The target, a putative uroporphyrin-III C-methyltransferase from Pseudomonadota, had the sequence: MAPIALQRVYDVRAPFSPHTFLTDRLWPRGIAKARLEGVSWLKEVAPSTALRQAFHHAQLDWPAFVARYRDELAVNPRAWLPLVLLLRQGESLTLLYGSRDSQCNQAVALRDWLLEQLSAGE

The starting binder, a 118-residue nanobody, had the sequence: EVQLVESGGGVVQPGGSLRLSCAASGFTISSYLIAWYRQAAGIERELIASIFNGGGTAYVDSVKGRFTISRDNSENTMYLQMNSLRAEDTGLYYCARPDSDEPTDAYWGQGTLVTVSS

Modelled complex:
């Protein structure tokens, strides 16, 4: 099994594994809180509002978005270090995202970042 | 208002045990990622253990197997059971919760001092 799975929040339902995290800054439109019972909402790992808006308005392409998002992650290790610790313990994570784009969303970039941090800490 | 109050620190000999408490008010402790941090003299606060709202726990290697994080939702309190204490465990211990409005910031308690010395 891959150590980090990505799933669109609109495509999933309970029960959730104990290490399932919602990675959007804003709560997903149309999803009741009860539907995501057991999911940890980690707003602090999400891209800043300004960065998200720049990407949504096509002011940044995907590589530029990724570069800026990685800068934001680098200055805020309190937000993601607990996730790296889970990975070091051999646990698998599931990251939920709201975007319709399964290839170019913040959860993809976050997964790559976490795997890099895991490797760097070896 | 969100408050975290640590207690349970003290002086112990190497190999000893302590149990730290983090009493939460102004929020439901099981709704957030809550973590223990440790600050030794001359060093910045370092993450040592976390408990996620779903109940999962994570530890840094230096405490894994010796420390256990837990919570009691009816008491709105998080705990850190520390066993097999070592001199390098000496420091101020803080509990922390993320700030939902300022994600790069956190709510911190005042800290409780643990001294491991013979």
């Amino acid at each position: 099994m891959a150590p980090i799975a990505l799933q669109r929040v609109y495509d999933v339902r309970a029960p959730f594994s104990p290490h399932t995290f919602l990675t959007d800054r804003l709560w997903p439109r149309g999803i009741a809180k009860a539907r995501l019972e057991g999911v940890s909402w980690l707003k602090e790992v999400a891209p800043s509002t300004a960065l998200r808006q720049a990407f949504h308005h096509a002011q940044l392409d995907w590589p530029a978005f990724v570069a800026r998002y990685r800068d934001e992650l680098a200055v805020n290790p309190r937000a993601w270090l607990p996730l790296v610790l889970l990975l070091r313990q051999g646990e698998s994570l599931t990251l939920l995202y709201g975007s319709r784009d399964s290839q170019c969303n913040q959860a993809v970039a976050l997964r790559d970042w976490l795997l890099e941090q895991l490797s760097a800490g070896e | 208002e969100v408050q975290l109050v640590e207690s349970g620190g003290g002086v112990v000999q190497p190999g000893g045990s302590l149990r730290l408490s983090c009493a939460a008010s102004g929020f439901t402790i099981s709704s957030y990622l809550i973590a223990w941090y440790r600050q030794a003299a001359g060093i910045e606060r370092e993450l040592i253990a976390s408990i996620f709202n779903g109940g999962g726990t994570a530890y840094v290697d230096s405490v894994k197997g010796r420390f256990t994080i837990s919570r009691d939702n009816s008491e709105n309190t998080m705990y850190l059971q520390m066993n097999s204490l070592r001199a390098e465990d000496t420091g101020l211990y803080y509990c922390a919760r993320p700030d939902s409005d300022e994600p790069t910031d956190a709510y911190w308690g005042q800290g409780t001092l643990v001294t491991v010395s013979s």

The site centred on a helical stretch of the target, where P82, L83, L85 and L86 formed a hydrophobic patch with the strand residue F21. Polar target residues, including S40, E44, R78 and Q89, bordered it. In the starting binder, L33, L47, S50 and F52 gathered around target P82, while CDR3 reached target E44, N76 and R78.

All structures and outcomes in this ranked series were computed, and none was measured in the laboratory. Numbering is sequential along each chain, and residues not marked as the target's belong to the binder.

## Design 1

After S50→Y, the binder was predicted to hold the target far more loosely than the start did. The small CDR2 serine had rested against target P82, whereas the tyrosine variant could not be placed reliably. There was probably too little room for a ring.

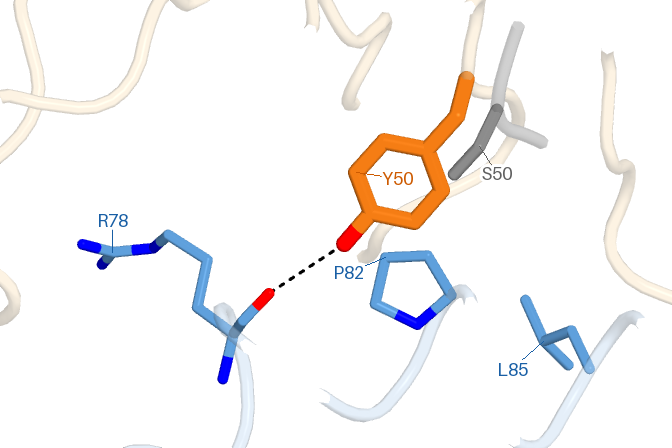
S50→Y near target R78, P82 and L85, with the old side chain gray, the new one orange and target residues blue. These views use one predicted model apiece and draw its polar contacts as dashes; the text counts only contacts that most of the models share.

## Design 2

The binding prediction for Y59→F was essentially no change, and the swap was not kept. The backbone hydrogen bond from this CDR2 position to target Q89 gave way to glancing contact with target L85 and Q89. The tyrosine hydroxyl appeared to matter little.

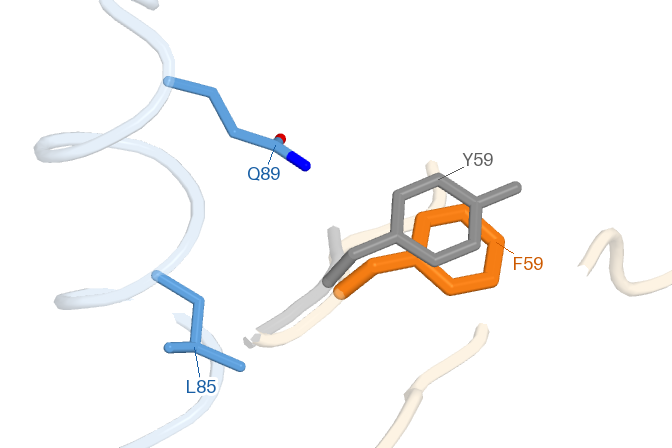
Y59→F beside target L85 and Q89.

## Design 3

L33→F/G54→I/S100→Y was likely a setback. In CDR1, F33 kept target P82 and added E44. I54 pressed against target G38 and S40, which glycine had only grazed, and Y100 hydrogen-bonded to target E44. These added contacts did not explain the decline.

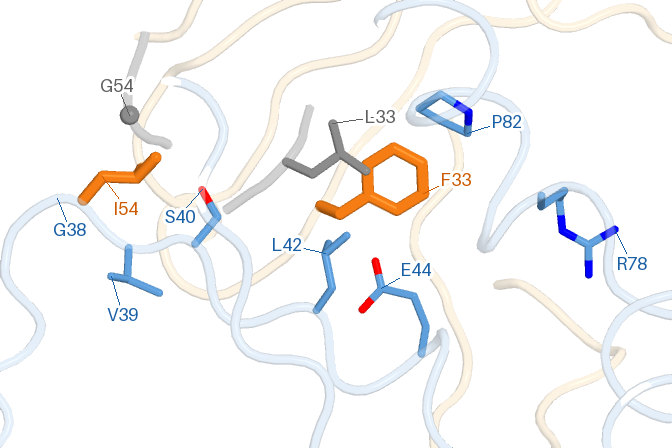
L33→F/G54→I with target G38, S40, E44 and P82.

## Design 4

The L33→V/G54→P/P98→M variant was modelled as a far worse binder than the start. L33 had met target P82, and P98 target E44, but no dependable complex emerged after the swaps. Adding one proline and removing another may have distorted the loops.

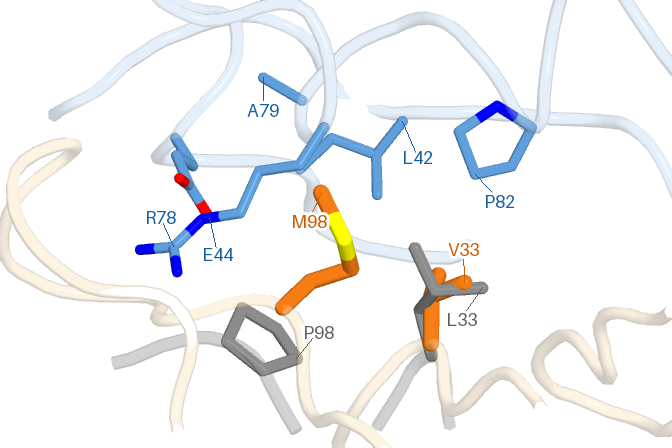
L33→V/P98→M near target E44, R78 and P82.

## Design 5

Predicted binding after D105→Y was far better than that of the start, making this the best design so far. Both residues only brushed target R78, so the benefit was probably indirect, perhaps through a resettled CDR3. The L33 backbone gained a hydrogen bond to target E44, D61 gained one to target Q89, and P98 moved from target E44 to R78.

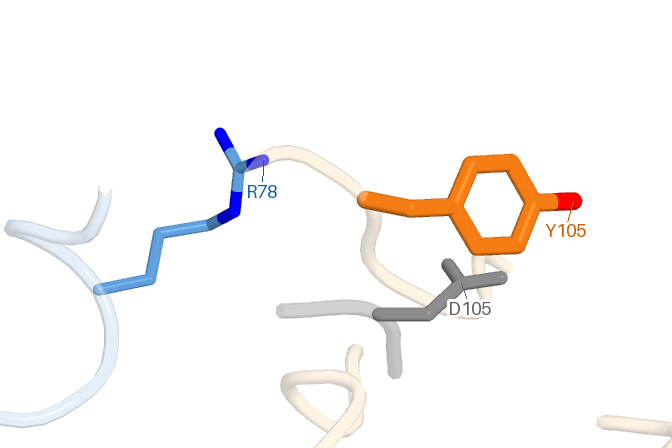
D105→Y beside target R78.

## Design 6

The L33→V/S100→K/P103→L variant was expected to bind far worse than design 5, and had no reliable placement. L33 had fitted against target L42, A79 and P82, and P103 against target N76. The S100 backbone had bonded to target R25, whose positive charge might have repelled a lysine.

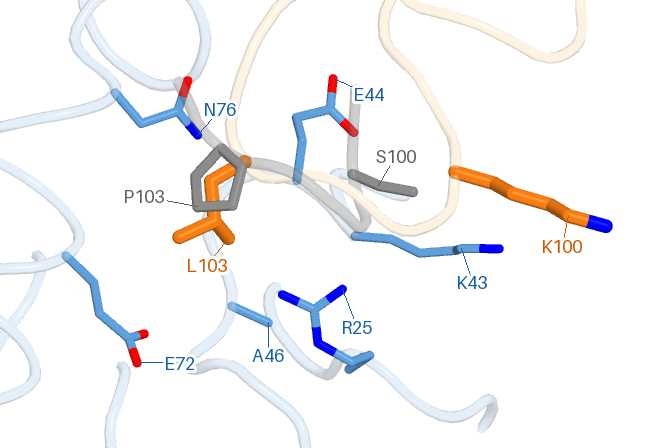
S100→K/P103→L near target R25, E44 and N76.

## Design 7

After L33→F/S50→T/Y59→G, the modelled grip was looser than in design 5. T50 still met target P82, and G59 kept the backbone bond to target Q89. F33 retained leucine's packing but not its backbone bond to target E44, and A106 left target R78. Either loss could have contributed.

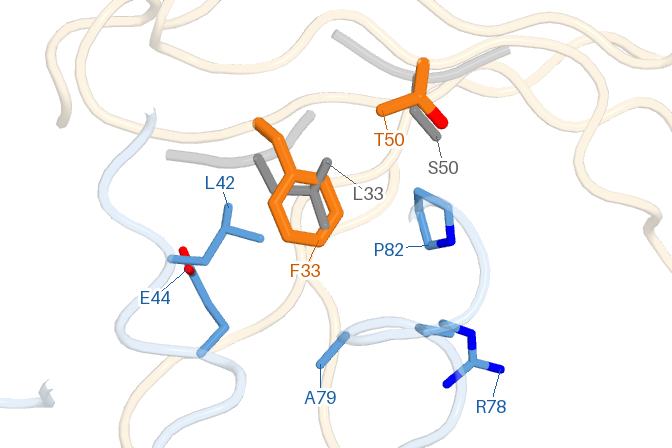
L33→F/S50→T with target L42, E44, A79 and P82.

## Design 8

The binding prediction for F52→Q/Y59→F/T104→W was a large loss against design 5. No credible complex emerged. F52 had covered target F21, P82, L83 and L86, a nonpolar surface ill suited to glutamine, although tryptophan may also have crowded the place T104 held by target V75 and R78.

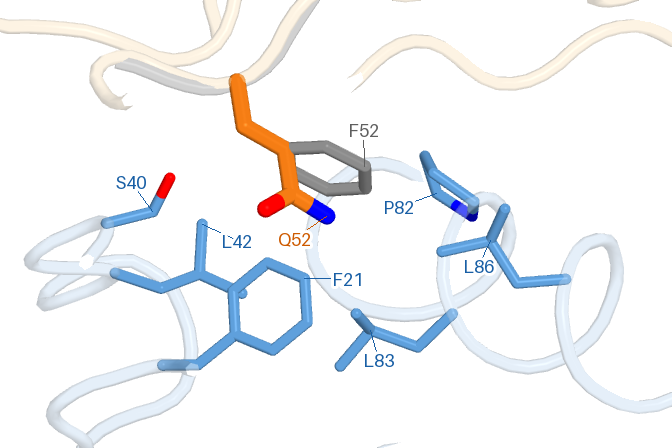
F52→Q, overlaid on the earlier pose, near target F21, P82, L83 and L86.

## Design 9

Y32→R/L33→K/G55→S was likely a severe setback from design 5. Y32 and G55 had only skimmed target E44 and S40, respectively, whereas L33 had sat among target L42, A79 and P82. Burying a charge there was a plausible cost, but the variant's position was too uncertain to tell.

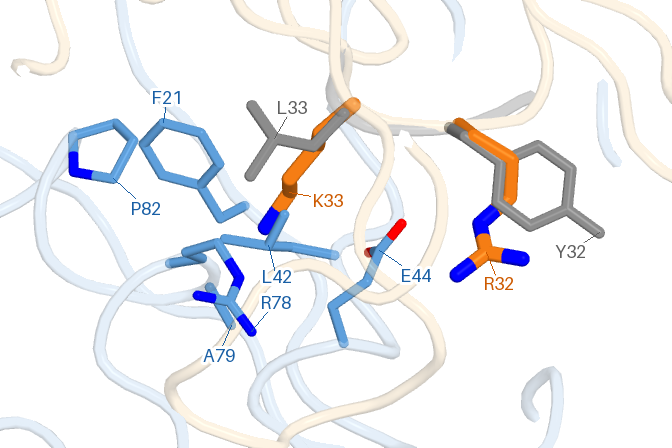
Y32→R/L33→K, overlaid on the earlier pose, near target L42, E44 and P82.

## Design 10

The P103→R/T104→D/A106→D variant was a better predicted binder than design 5 and became the best design so far. D106 kept alanine's packing against target R78 and added a salt bridge, pairing opposite charges. R103 and D104 gave up their predecessors' contacts with target V75, N76 and R78, while E102 replaced D101 as the partner of target R25. The new bridge plausibly helped, though no swap was isolated.

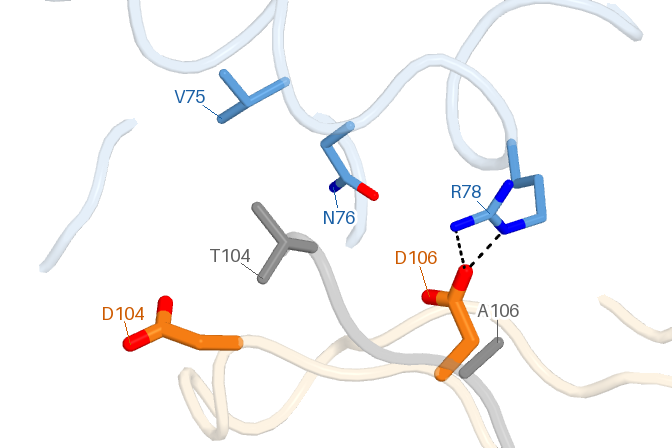
T104→D/A106→D with target V75, N76 and R78.

## Design 11

Computed binding after G55→T/T57→L/Y59→L was far worse than that of design 10. The binder shifted, and L57 grazed target R68 instead of H19 and L86. Hydrogen bonds from position 59 to target Q89 and from N53 to target S40 disappeared, suggesting that CDR2 no longer sat well.

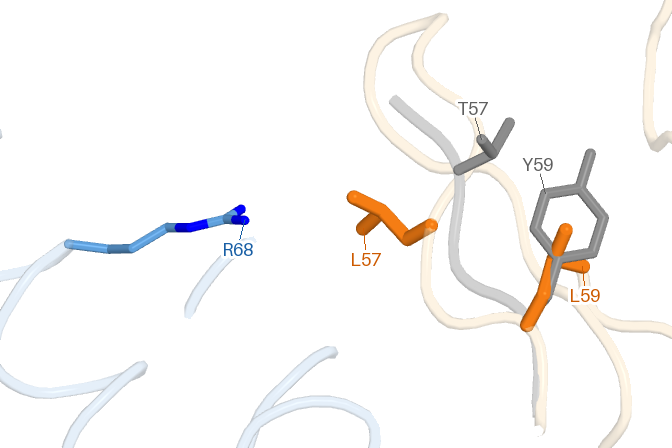
T57→L/Y59→L with target R68, the old binder overlaid on the new pose.

## Design 12

The S100→E/E102→D/D106→A variant was expected to bind far worse than design 10. E100 gained a salt bridge to target K43, but the shorter D102 lost target R25, S48 and T49, and A106 could not pair with the charge of target R78. Losing both arginine bridges probably outweighed the new one.

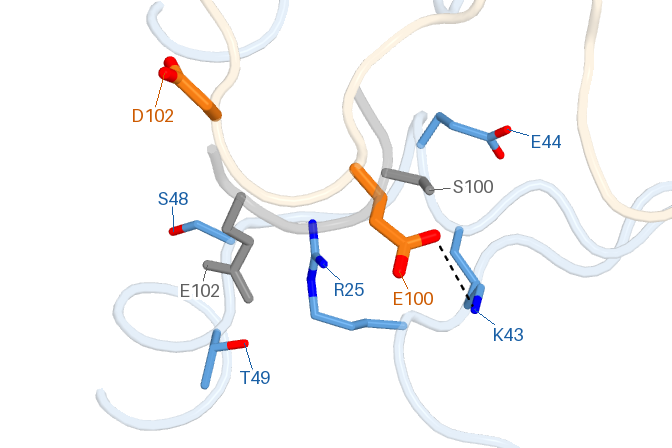
S100→E/E102→D with target R25, K43, S48 and T49.

## Design 13

After Y32→N/S100→D/E102→Q, the binder was predicted to hold on far more loosely than design 10. It changed position, with D100 and Q102 both leaving target R25 for R78. N32 made no lasting contact, and S50 came off target P82. Neutralizing E102 may have released an anchor.

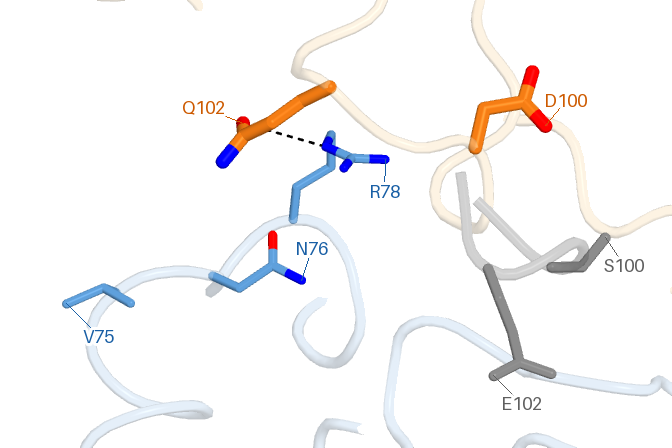
S100→D/E102→Q near target V75, N76 and R78, the old binder overlaid on the new pose.

## Design 14

The binding prediction for S50→R/N53→W/E102→D was a large loss against design 10, with no trustworthy arrangement of the chains. Arginine probably crowded target P82, tryptophan was unlikely to reproduce the hydrogen bonds from N53 to target S40 and W41, and aspartate had less reach toward target R25.

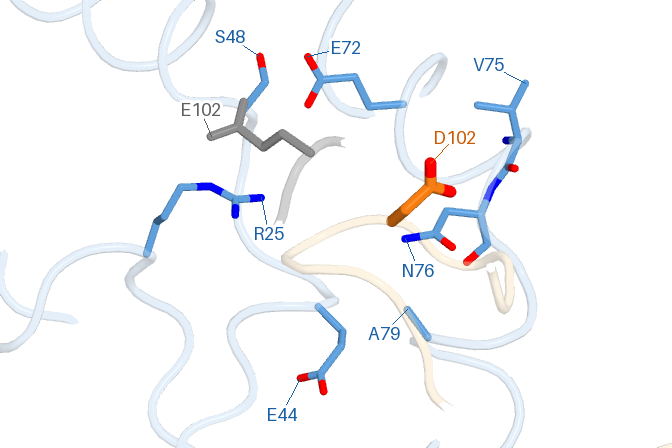
E102→D, overlaid on the earlier pose, with target R25 and S48.

## Design 15

R103→P was likely a setback from design 10. Proline met target E72 and N76, where arginine had no stable partner. However, the salt bridge to target R25 passed from E102 to D101, and N53 lost its hydrogen bond to target S40. The cost seemed to lie in these wider rearrangements.

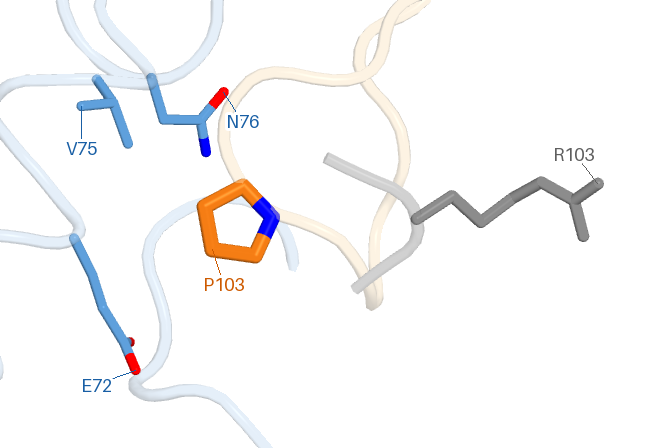
R103→P near target E72, V75 and N76, the old binder overlaid on the new pose.

## Design 16

The A58→P/P98→A/S100→T variant was modelled as a worse binder than design 10. Each position kept its partners, while P58 added target L85, A98 added target E44 and A79, and T100 added target K43. The contacts left this result unexplained.

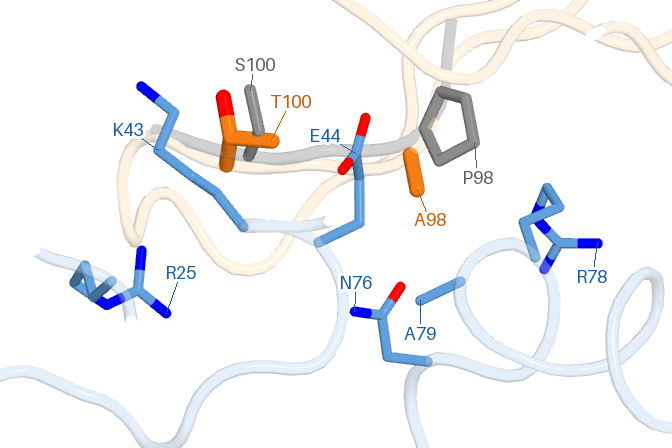
P98→A/S100→T with target R25, K43, E44, R78 and A79.

## Design 17

Predicted binding after S50→L/G55→L/P98→D was far worse than that of design 10. L50 stayed on target P82, L55 reached target P18 and G38, and D98 formed a salt bridge with target R78. Yet L33 lost target L42, E44 and A79, so peripheral gains may have come at the expense of the core.

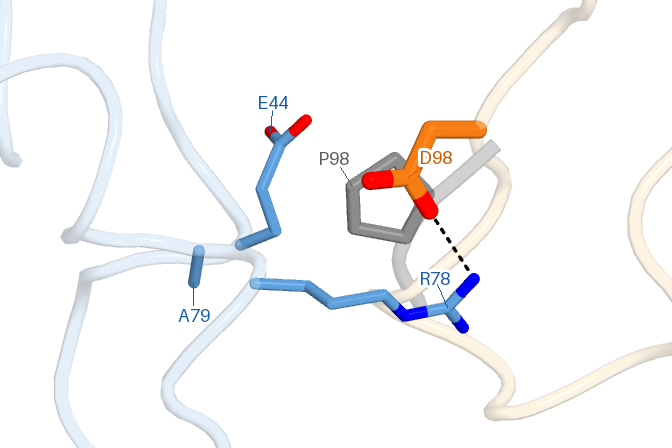
P98→D with target E44, R78 and A79.

## Design 18

The S31→D/R103→P/D104→G variant was expected to bind better than design 10 and became the best design so far. D31, like serine, had no lasting contact. The previously unengaged positions 103 and 104 now met the target: proline lay against target S48, E72 and N76, and the glycine backbone hydrogen-bonded to target N76. D101 bridged to target R25. Since R103→P alone had fared worse, a flexible neighbour may have let the proline settle.

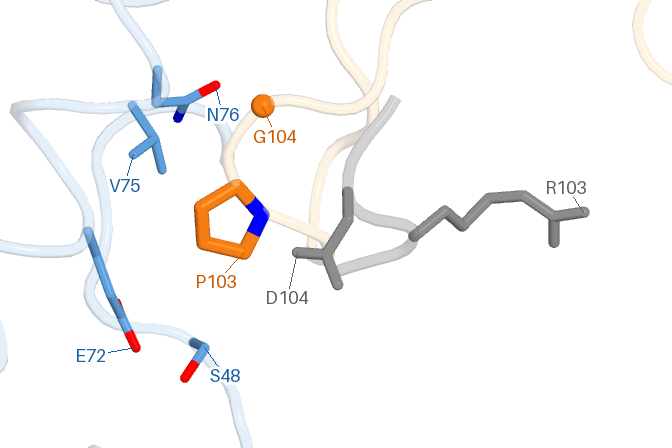
R103→P/D104→G near target S48, E72 and N76, the old binder overlaid on the new pose.

## Design 19

After D31→V/L33→I/G54→W, the modelled grip was far looser than in design 18. V31 remained unengaged. I33, branched closer to the backbone than leucine, kept target L42 and P82 but lost A79 and the bond to E44. W54 reached target H19 but gave up glycine's backbone bond to target S40. Either disruption could have mattered.

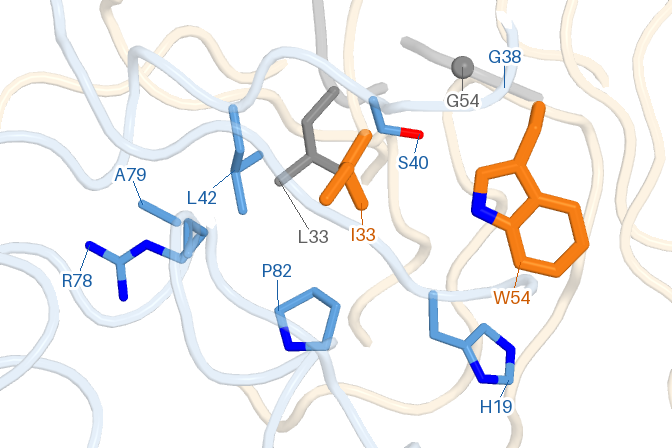
L33→I/G54→W with target H19, S40, L42, A79 and P82.

## What the predictions favored

Design 18 was best overall, with far better predicted binding than the start and a confidently modelled interface. It carried S31→D/T104→G/D105→Y/A106→D, giving the sequence: EVQLVESGGGVVQPGGSLRLSCAASGFTISDYLIAWYRQAAGIERELIASIFNGGGTAYVDSVKGRFTISRDNSENTMYLQMNSLRAEDTGLYYCARPDSDEPGYDYWGQGTLVTVSS

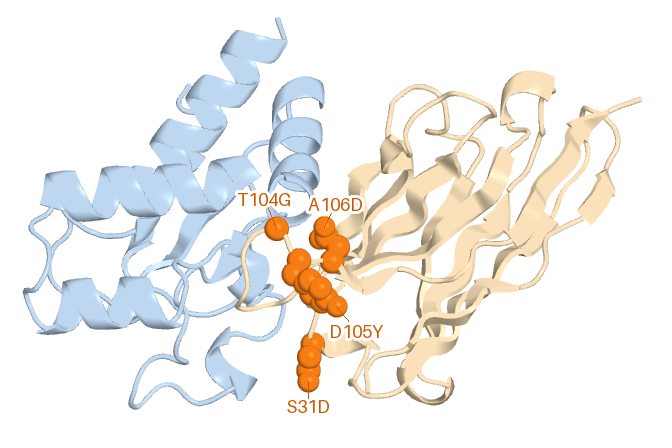
The final complex, with the target pale blue, the binder pale orange and side chains that differ from the start as orange spheres.

The predictions favored a snug core around target P82: leucines at 33 and 47, a small serine at 50 and an aromatic F52 across the hydrophobic patch. Hydrogen bonds ringed it, from N53 and G54 to target W41 and S40, from the L33 backbone to target E44, and from the Y59 backbone and D61 to target Q89.

In CDR3, they favored an acid for each of two target arginines, D106 for R78 and D101 or E102 for R25, together with P103 beside a glycine. Tyrosine at 105 gave the only gain traceable to a single swap, despite little direct contact.

They argued against bulk at 50 and against losing either salt bridge. Every design that replaced L33, F52, G54 or S100 also fared worse, although always with other swaps present. Extra contacts at the rim did not make up for a disturbed core.